# Editing an antibody Fv against a Calditrichota thioredoxin-like protein

The target, a thioredoxin-like fold domain-containing protein from Calditrichota: MSRKIKAILFTHPTCVGCGESIRRMQQWAEERDDLDFEVMSLAGASGHAQAARWHIHSVPTIIFDNNPRYHIMGIPSKTTFEQMMETVRAARTTGGE

The starting Fv: VH: EVQLQESGPSLVKPSQTLSLTCSVTGDTYTRDEWSWIRKFPGNKLEYMGYIFYDGDTDYHPSLKSRISITRDTSKNQYYLQLNSVTTEDTATYYCASNSEGVWGAGTTVTVSS VL: DIVLTQSPATLSVTPGDSVSLSCRASQSLIGLLHWYQQKSHESPRLLIKYASFLKSGIPSRFSGSGSGTDFTLSINSVETEDFGMYFCQQDDTPPETFGGGTKLEIK

Folding the sequences together gives this model.
């Protein structure tokens, strides 16, 4: 039984790259069974508060496993996304030792 | 799966406060936003506001002076209060999980003398 | 407020027809546009999120497309259980708003 990795994409209505980031991340989440993807807009109160808490200053930005150490800034490439997924998995097992 | 059920009075007099409860059962997403939406006669939908998992709220600007959304997380219940109602507040009221896109069955409230 | 204009207001079809429902936004959206179905005496259910992504459990005859200000919900080969109201909804720019709906009814 493995817990899905959580990814939160932060967006803003004026963000040029955010639409493409949404499309890519949702597509990749549907191609696999280990990723839970959601979007938070800085224009909304909840997204604004969470971005402030994690010191997010640019969009698009993706935060993995509720840990701002694991982030991707800008439109993610598939290579960068897959490397981050591997990094997050490795961090989970290292913490278990 | 998550299930939502609205409850409260079906008839409220003008100038009174409308109070509704949303009871949530089943598997819930802990970081969810819990919303209240209403459907007026004529099928127009209005997003009223939400409460975030950490207790922060965001309200539609036209309702901000008279709406309150609160919660009791120990009971998995979310509450809507709408003060100083008029006949224009007659609608079907829904609660919803934003992350799941799941709505309750709705409860019809008539504001009438 | 972002106005979502849905057309047509009513669409009368025979089961087996393929249809397209339009949602036009008063300003450009970054893809935070969603589609709901509501049948008589039922709660709305989410069909499509982010303009084009089918919610798990929704039949593949439903699809969504569009970007910017113009969005389309398509139903390939309408079935009898598909009749009801269809709403688009945006959460791109507060306040969140809904379209006025399209009623899909049997001819």
């Amino acid at each position: 039984m493995s817990r899905k990795i959580k990814a939160i994409l932060f967006t803003h209505p004026t963000c040029v790259g955010c639409g493409e980031s949404i499309r890519r991340m949702q597509q990749w989440a549907e191609e696999r069974d280990d990723l839970d993807f959601e979007v938070m807009s800085l224009a909304g109160a909840s997204g604004h508060a969470q971005a402030a808490r994690w010191h997010i200053h640019s969009v698009p930005t993706i935060i993995f496993d509720n840990n701002p150490r694991y982030h991707i800034m800008g439109i993610p490439s598939k290579t960068t996304f897959e490397q981050m997924m591997e990094t997050v998995r490795a961090a989970r097992t290292t913490g278990g030792e | 799966e998550v299930q939502l059920q609205e409850s409260g009075p079906s008839l409220v007099k003008p100038s009174q406060t409308l109070s509704l409860t949303c009871s949530v059962t089943g598997d819930t997403y802990t970081r969810d936003e819990w919303s209240w939406i209403r459907k007026f006669p004529g099928n127009k939908l209005e997003y009223m506001g939400y409460i975030f998992y950490d207790g922060d709220t965001d309200y539609h600007p036209s309702l901000k002076s008279r709406i309150s959304i609160t919660r009791d997380t120990s009971k998995n219940q979310y509450y809507l209060q709408l003060n100083s109602v008029t006949t224009e507040d007659t609608a079907t009221y829904y609660c919803a999980s934003n992350s799941e896109g799941v709505w309750g069955a709705g409860t019809t409230v008539t504001v009438s003398s | 407020d972002i106005v979502l204009t849905q057309s047509p207001a009513t669409l009368s079809v025979t089961p087996g027809d393929s249809v397209s429902l339009s949602c036009r936004a008063s300003q450009s959206l970054i893809g935070l546009l969603h589609w709901y179905q509501q049948k008589s005496h039922e709660s709305p259910r989410l069909l499509i999120k982010y303009a084009s992504f089918l919610k798990s459990g929704i039949p593949s005859r439903f699809s969504g497309s569009g970007s910017g200000t113009d969005f389309t919900l398509s139903i390939n080969s309408v079935e009898t259980e598909d009749f009801g109201m269809y709403f688009c909804q945006q959460d791109d720019t507060p306040p969140e708003t809904f379209g006025g709906g399209t009623k899909l009814e049997i001819k």

The Fv's heavy chain (HC) initially faces the helix carrying Ala45, Ser46, Gln50 and Arg53. Its light chain (LC) covers Pro13, the strand residues Phe37 and Val39, and the helix from Ile22 to Glu30. Binder residues are marked HC or LC and numbered sequentially along each chain; unmarked residues are the target's.

All structures and binding outcomes here come from prediction, not experiment. Each trial edits the reference, the best design so far, and is compared with it.

## HC Glu33Gln / LC Thr93Asn

This pair is predicted to be strongly deleterious. In the reference, HC Glu33 hydrogen-bonds to Ser46, while LC Thr93 only grazes Pro13. The variant has no reliable pose, so neither edit can be singled out.

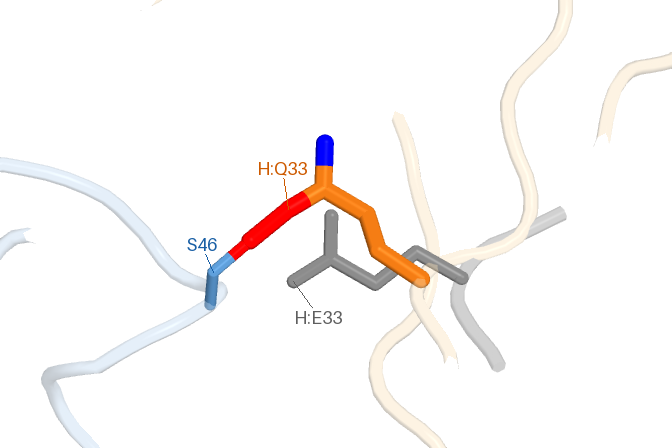
HC Glu33Gln beside Ser46, with the old side chain gray, the new one orange and target residues blue. The close-ups each come from a single predicted structure, whose polar contacts are dashed; a bond that most other predictions lack is treated as absent in the text.

## HC Ser99Arg

Arginine here is predicted to bind more tightly and is carried forward. The CDR-H3 serine makes no consistent contact, whereas arginine forms salt bridges with Asp36 and Glu38. A long, positive side chain probably suits this acidic patch.

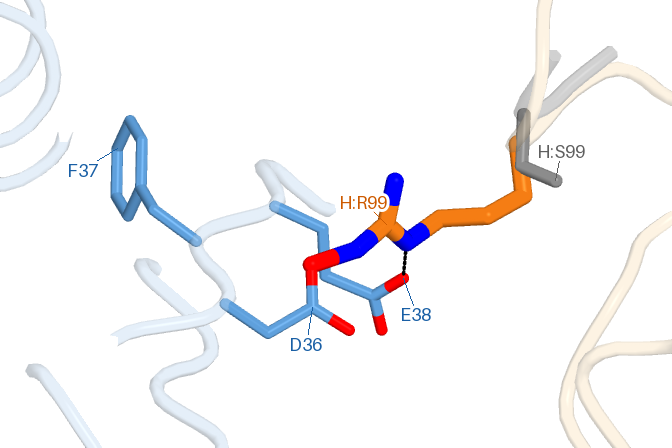
HC Ser99Arg with Asp36, Phe37 and Glu38.

## LC Leu32Phe / Pro94Phe

Two added phenylalanines are expected to hurt badly. LC Leu32 packs against Ile22 and Val39, and LC Pro94 against Ala43. Larger rings may crowd either spot, but without a trustworthy pose that remains a guess.

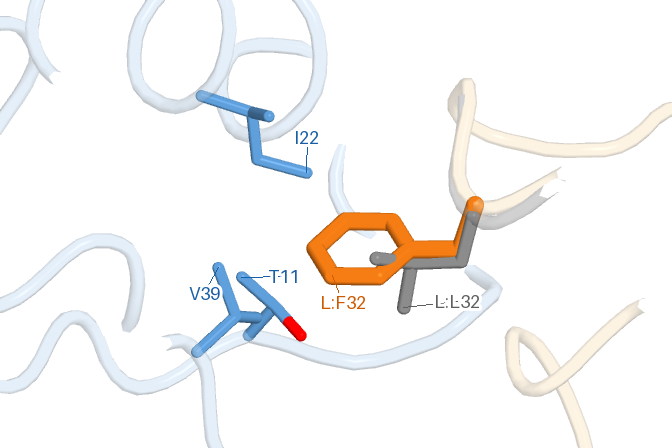
LC Leu32Phe laid onto the earlier design's pose, with Thr11, Ile22 and Val39.

## LC Pro94Ser

This variant is predicted to bind more weakly. Serine trades proline's packing on Ala43 for a backbone-to-backbone hydrogen bond, and touches Gly44. Elsewhere, bonds from HC Tyr50 to Ser46 and HC Arg31 to Gln50 disappear, which may outweigh the local gain.

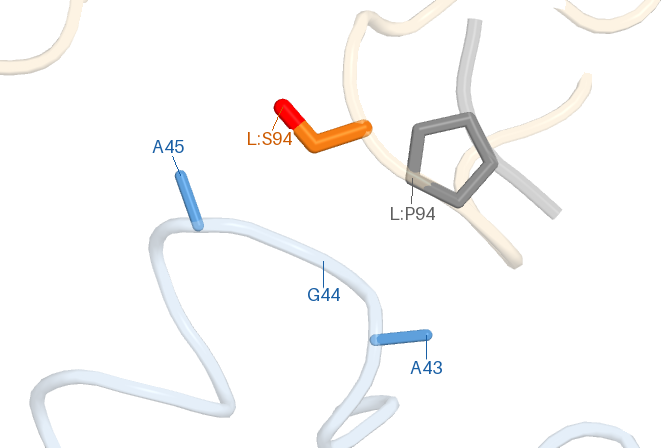
LC Pro94Ser with Ala43, Gly44 and Ala45.

## HC Thr57Phe / LC Asp92Leu

Together these are predicted to be deleterious. HC Phe57 merely brushes Ala45, as threonine does. LC Leu92 keeps the Pro13 contact and bonds to Ser41 through its backbone, but HC Asp58 loses its bond to the Ala45 backbone. Which edit is responsible is unclear.

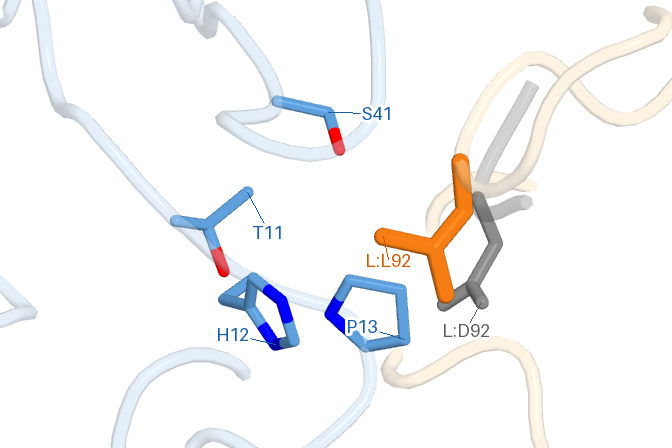
LC Asp92Leu with Thr11, His12, Pro13 and Ser41.

## HC Asp56Ser

The edit is predicted to be beneficial and joins the reference. Aspartate's salt bridge with Arg53 gives way to faint contact with Ala45 and Ala49, so contacts do not explain the gain. Since HC Asp54 also pairs with Arg53, a second acid may be superfluous.

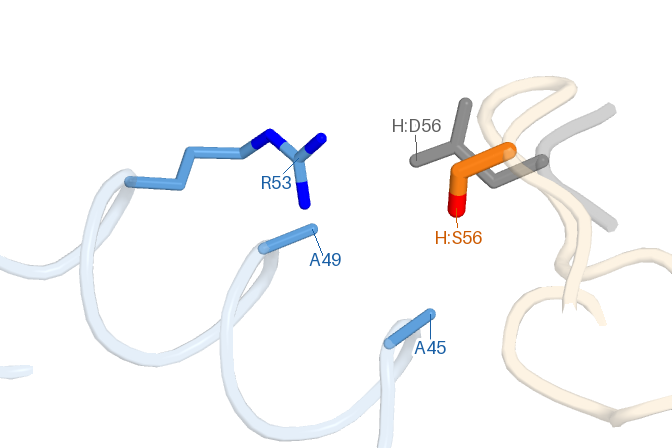
HC Asp56Ser with Ala45, Ala49 and Arg53.

## HC Tyr50Met

Much weaker binding is predicted. This CDR-H2 tyrosine packs against Ser46 and hydrogen-bonds to its side chain and to the backbone of Ala45 and Ser46. Methionine holds no stable contact, and HC Glu33 loses its Ser46 bond too, suggesting that tyrosine organizes this region.

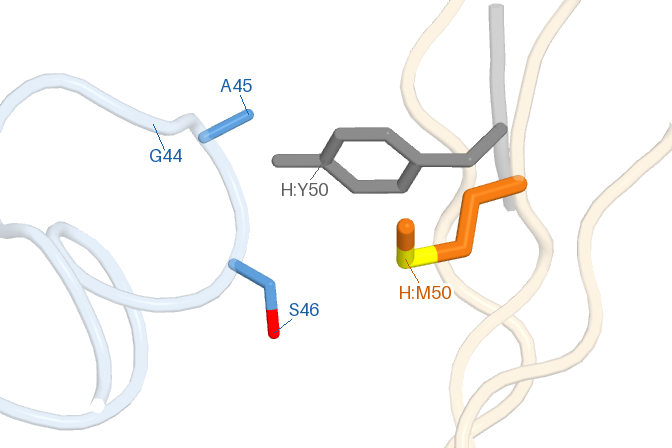
HC Tyr50Met with Gly44, Ala45 and Ser46.

## HC Tyr50Trp

Tryptophan is expected to hurt. It retains the packing against Ser46 but none of tyrosine's hydrogen bonds, and the bonds from HC Glu33 to Ser46 and HC Tyr53 to Gln50 go too. The loss is smaller than with methionine, so both ring and hydroxyl appear to matter.

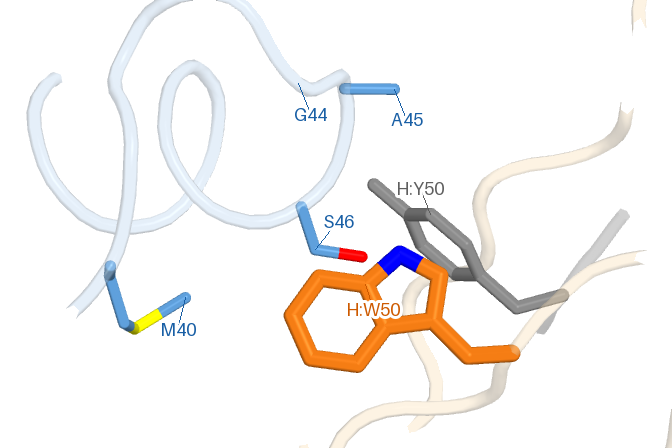
HC Tyr50Trp with Met40, Gly44, Ala45 and Ser46.

## HC Asp54Met / Asp58Leu

The pair is predicted to bind more weakly. HC Met54 lies along Ala49, Gln50 and Arg53 but forfeits the salt bridge. HC Leu58 packs against Gly44 and Ala45 without aspartate's bond to the Ala45 backbone. Added nonpolar contact apparently fails to repay these losses, whose separate costs are unknown.

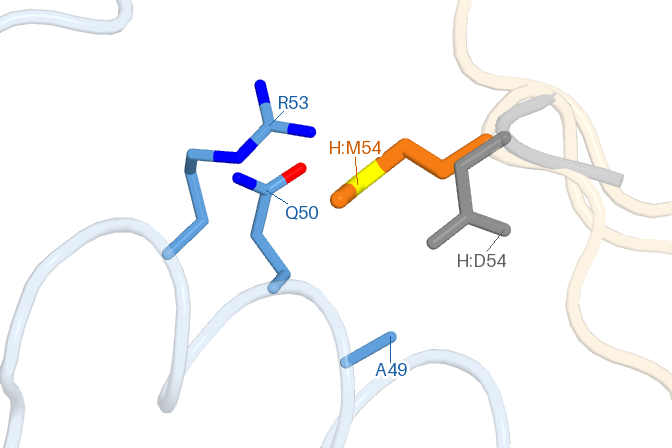
HC Asp54Met with Ala49, Gln50 and Arg53.

## LC Ile30Leu

This conservative swap is predicted to be strongly deleterious. The CDR-L1 isoleucine fits against Thr11, Pro13 and Ile22. Leucine keeps Pro13 and reaches Cys18, but leaves Thr11 and Ile22. The two are equal in size, so branching probably determines the fit.

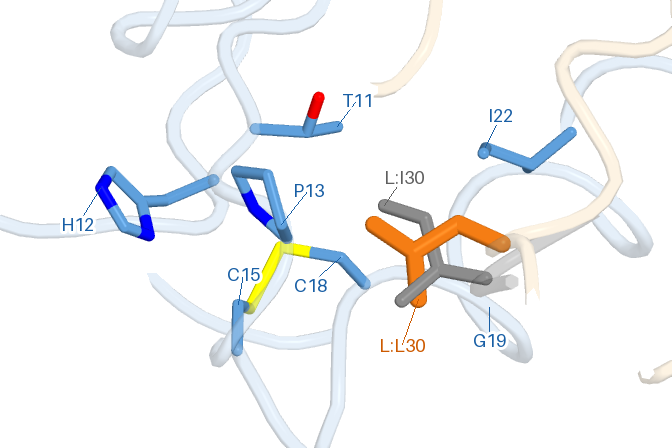
LC Ile30Leu with Thr11, Pro13, Cys18, Ile22 and their neighbors.

## LC Leu54Thr

Threonine is predicted to be neutral and is not kept. Both residues only skim Glu30, leaving little interaction to gain or lose.

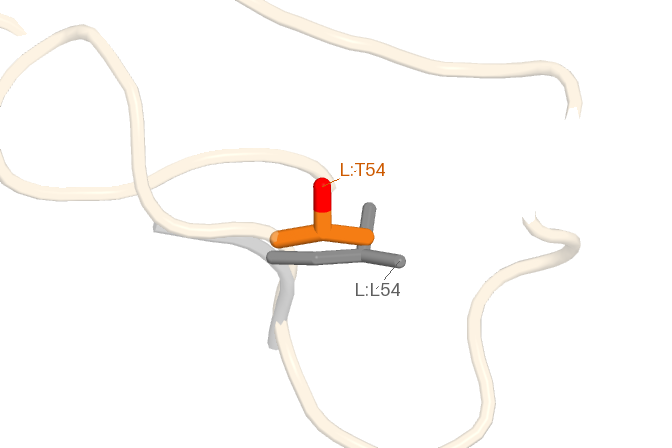
LC Leu54Thr, with no target residue close enough to draw.

## LC Phe53Leu / Asp92Ala

These smaller side chains are expected to hurt. LC Phe53 spans Arg23, Gln26, Gln27 and Glu30, whereas leucine reaches only Glu30. LC Ala92 bonds to Ser41 through its backbone but leaves Pro13, and LC Ile30 loses Thr11 and Pro13. Thinner packing is a plausible cause, from either edit or both.

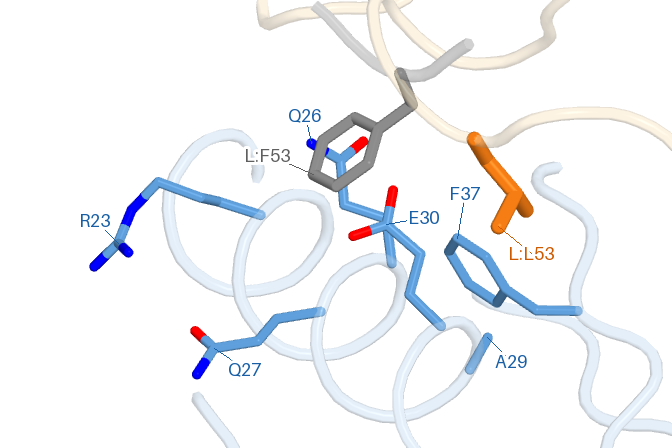
LC Phe53Leu with Arg23, Gln26, Gln27, Ala29, Glu30 and Phe37.

## LC Phe53Tyr / Asp92Glu

This pair is predicted to bind more tightly, and both edits are kept. LC Tyr53 retains Gln26 and Glu30, exchanging Arg23 and Gln27 for Ala29 and Phe37. LC Glu92 keeps Pro13 and adds the backbone bond to Ser41, although poorer variants make that bond too. HC Tyr29 gains Lys6 and a hydrogen bond to Glu38, while HC Arg99 releases Asp36. The benefit cannot be assigned to one edit.

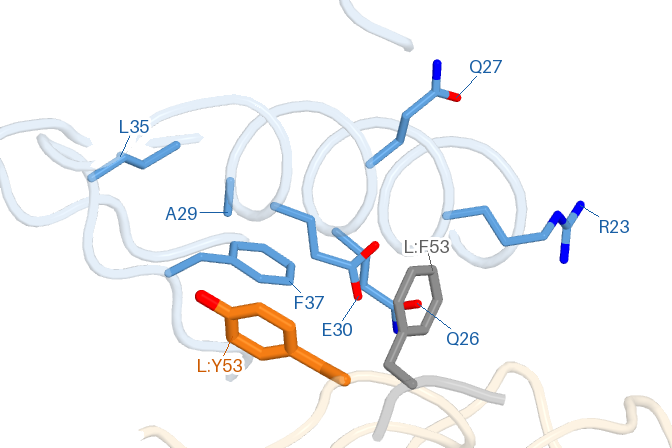
LC Phe53Tyr with Gln26, Ala29, Glu30, Phe37 and their neighbors.

## HC Tyr53Ala

Alanine is predicted to be strongly deleterious. The tyrosine hydrogen-bonds to Gln50 and Arg53, while alanine makes no lasting contact. HC Tyr29 also loses Glu38, and HC Tyr50 its bond to the Ala45 backbone, so this side chain may steady the wider heavy-chain interface.

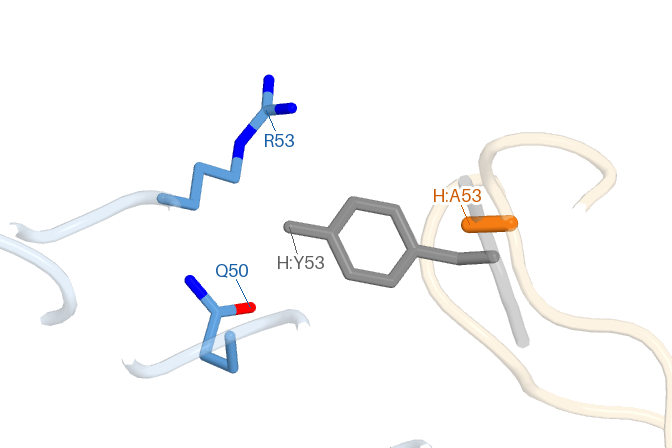
HC Tyr53Ala with Gln50 and Arg53.

## HC Tyr50Trp / Arg99Phe

This combination is predicted to bind far more weakly. HC Trp50 packs against Ala45 and Ser46, again without hydrogen bonds. HC Phe99 gives up arginine's Glu38 salt bridge and its bond to the Val39 backbone; a new bridge from LC Lys49 to Glu38 seemingly cannot compensate. Tryptophan alone costs less on an earlier reference, hinting that both edits contribute.

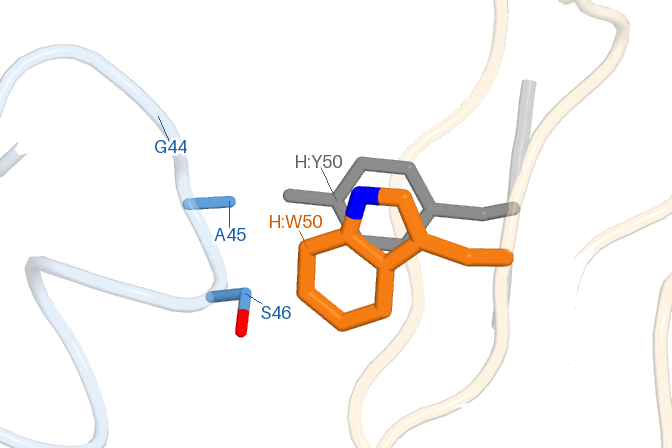
HC Tyr50Trp with Gly44, Ala45 and Ser46.

## LC Pro94Ser

On the current reference, serine is predicted to be neutral, and proline stays. As before, it swaps Ala43 packing for a backbone bond and Gly44 contact. HC Tyr29 loses Glu38, but this time HC Tyr50 keeps its Ser46 bond, which may explain the milder outcome.

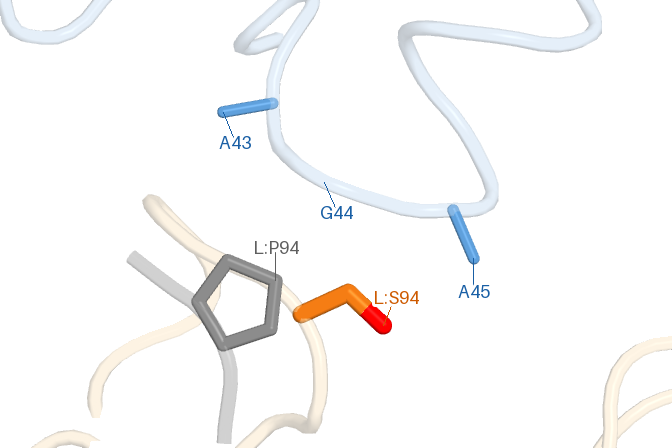
LC Pro94Ser with Ala43, Gly44 and Ala45.

## The best design

The best design carries HC Asp56Ser/Ser99Arg and LC Phe53Tyr/Asp92Glu. It is predicted to bind much more tightly than the start, with a confidently modelled interface.

Its sequence: VH: EVQLQESGPSLVKPSQTLSLTCSVTGDTYTRDEWSWIRKFPGNKLEYMGYIFYDGSTDYHPSLKSRISITRDTSKNQYYLQLNSVTTEDTATYYCASNREGVWGAGTTVTVSS VL: DIVLTQSPATLSVTPGDSVSLSCRASQSLIGLLHWYQQKSHESPRLLIKYASYLKSGIPSRFSGSGSGTDFTLSINSVETEDFGMYFCQQDETPPETFGGGTKLEIK

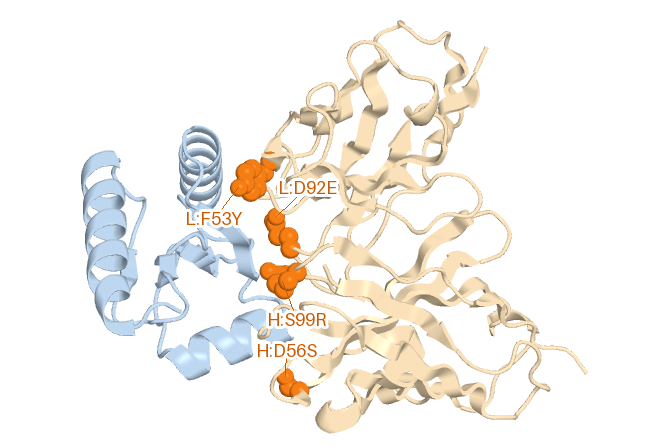
The final complex, with the target pale blue, the binder pale orange and side chains that differ from the start as orange spheres.

## What this target wants

Along the Ala45–Arg53 helix, the predictions favor side chains that can hydrogen-bond: HC Tyr50 at Ala45 and Ser46, and HC Tyr53 at Gln50 and Arg53. HC Glu33, Asp54 and Asp58 are also worth retaining, though each is tested only in a pair. Serine is preferred to another acid at HC 56. Glu38 favors a long, positive partner, supplied by HC Arg99.

For the light chain, the predictions favor shape-matched packing: isoleucine at LC 30 against Thr11, Pro13 and Ile22 and, from paired edits only, tyrosine at LC 53 over Gln26 and Glu30 with glutamate at LC 92 beside Pro13. LC 54 tolerates threonine, while serine at LC 94 offers no advantage.

The predictions argue against replacing either of those HC tyrosines, trading polar bonds for hydrophobic bulk, placing phenylalanine at both LC 32 and LC 94, or treating leucine as interchangeable with isoleucine.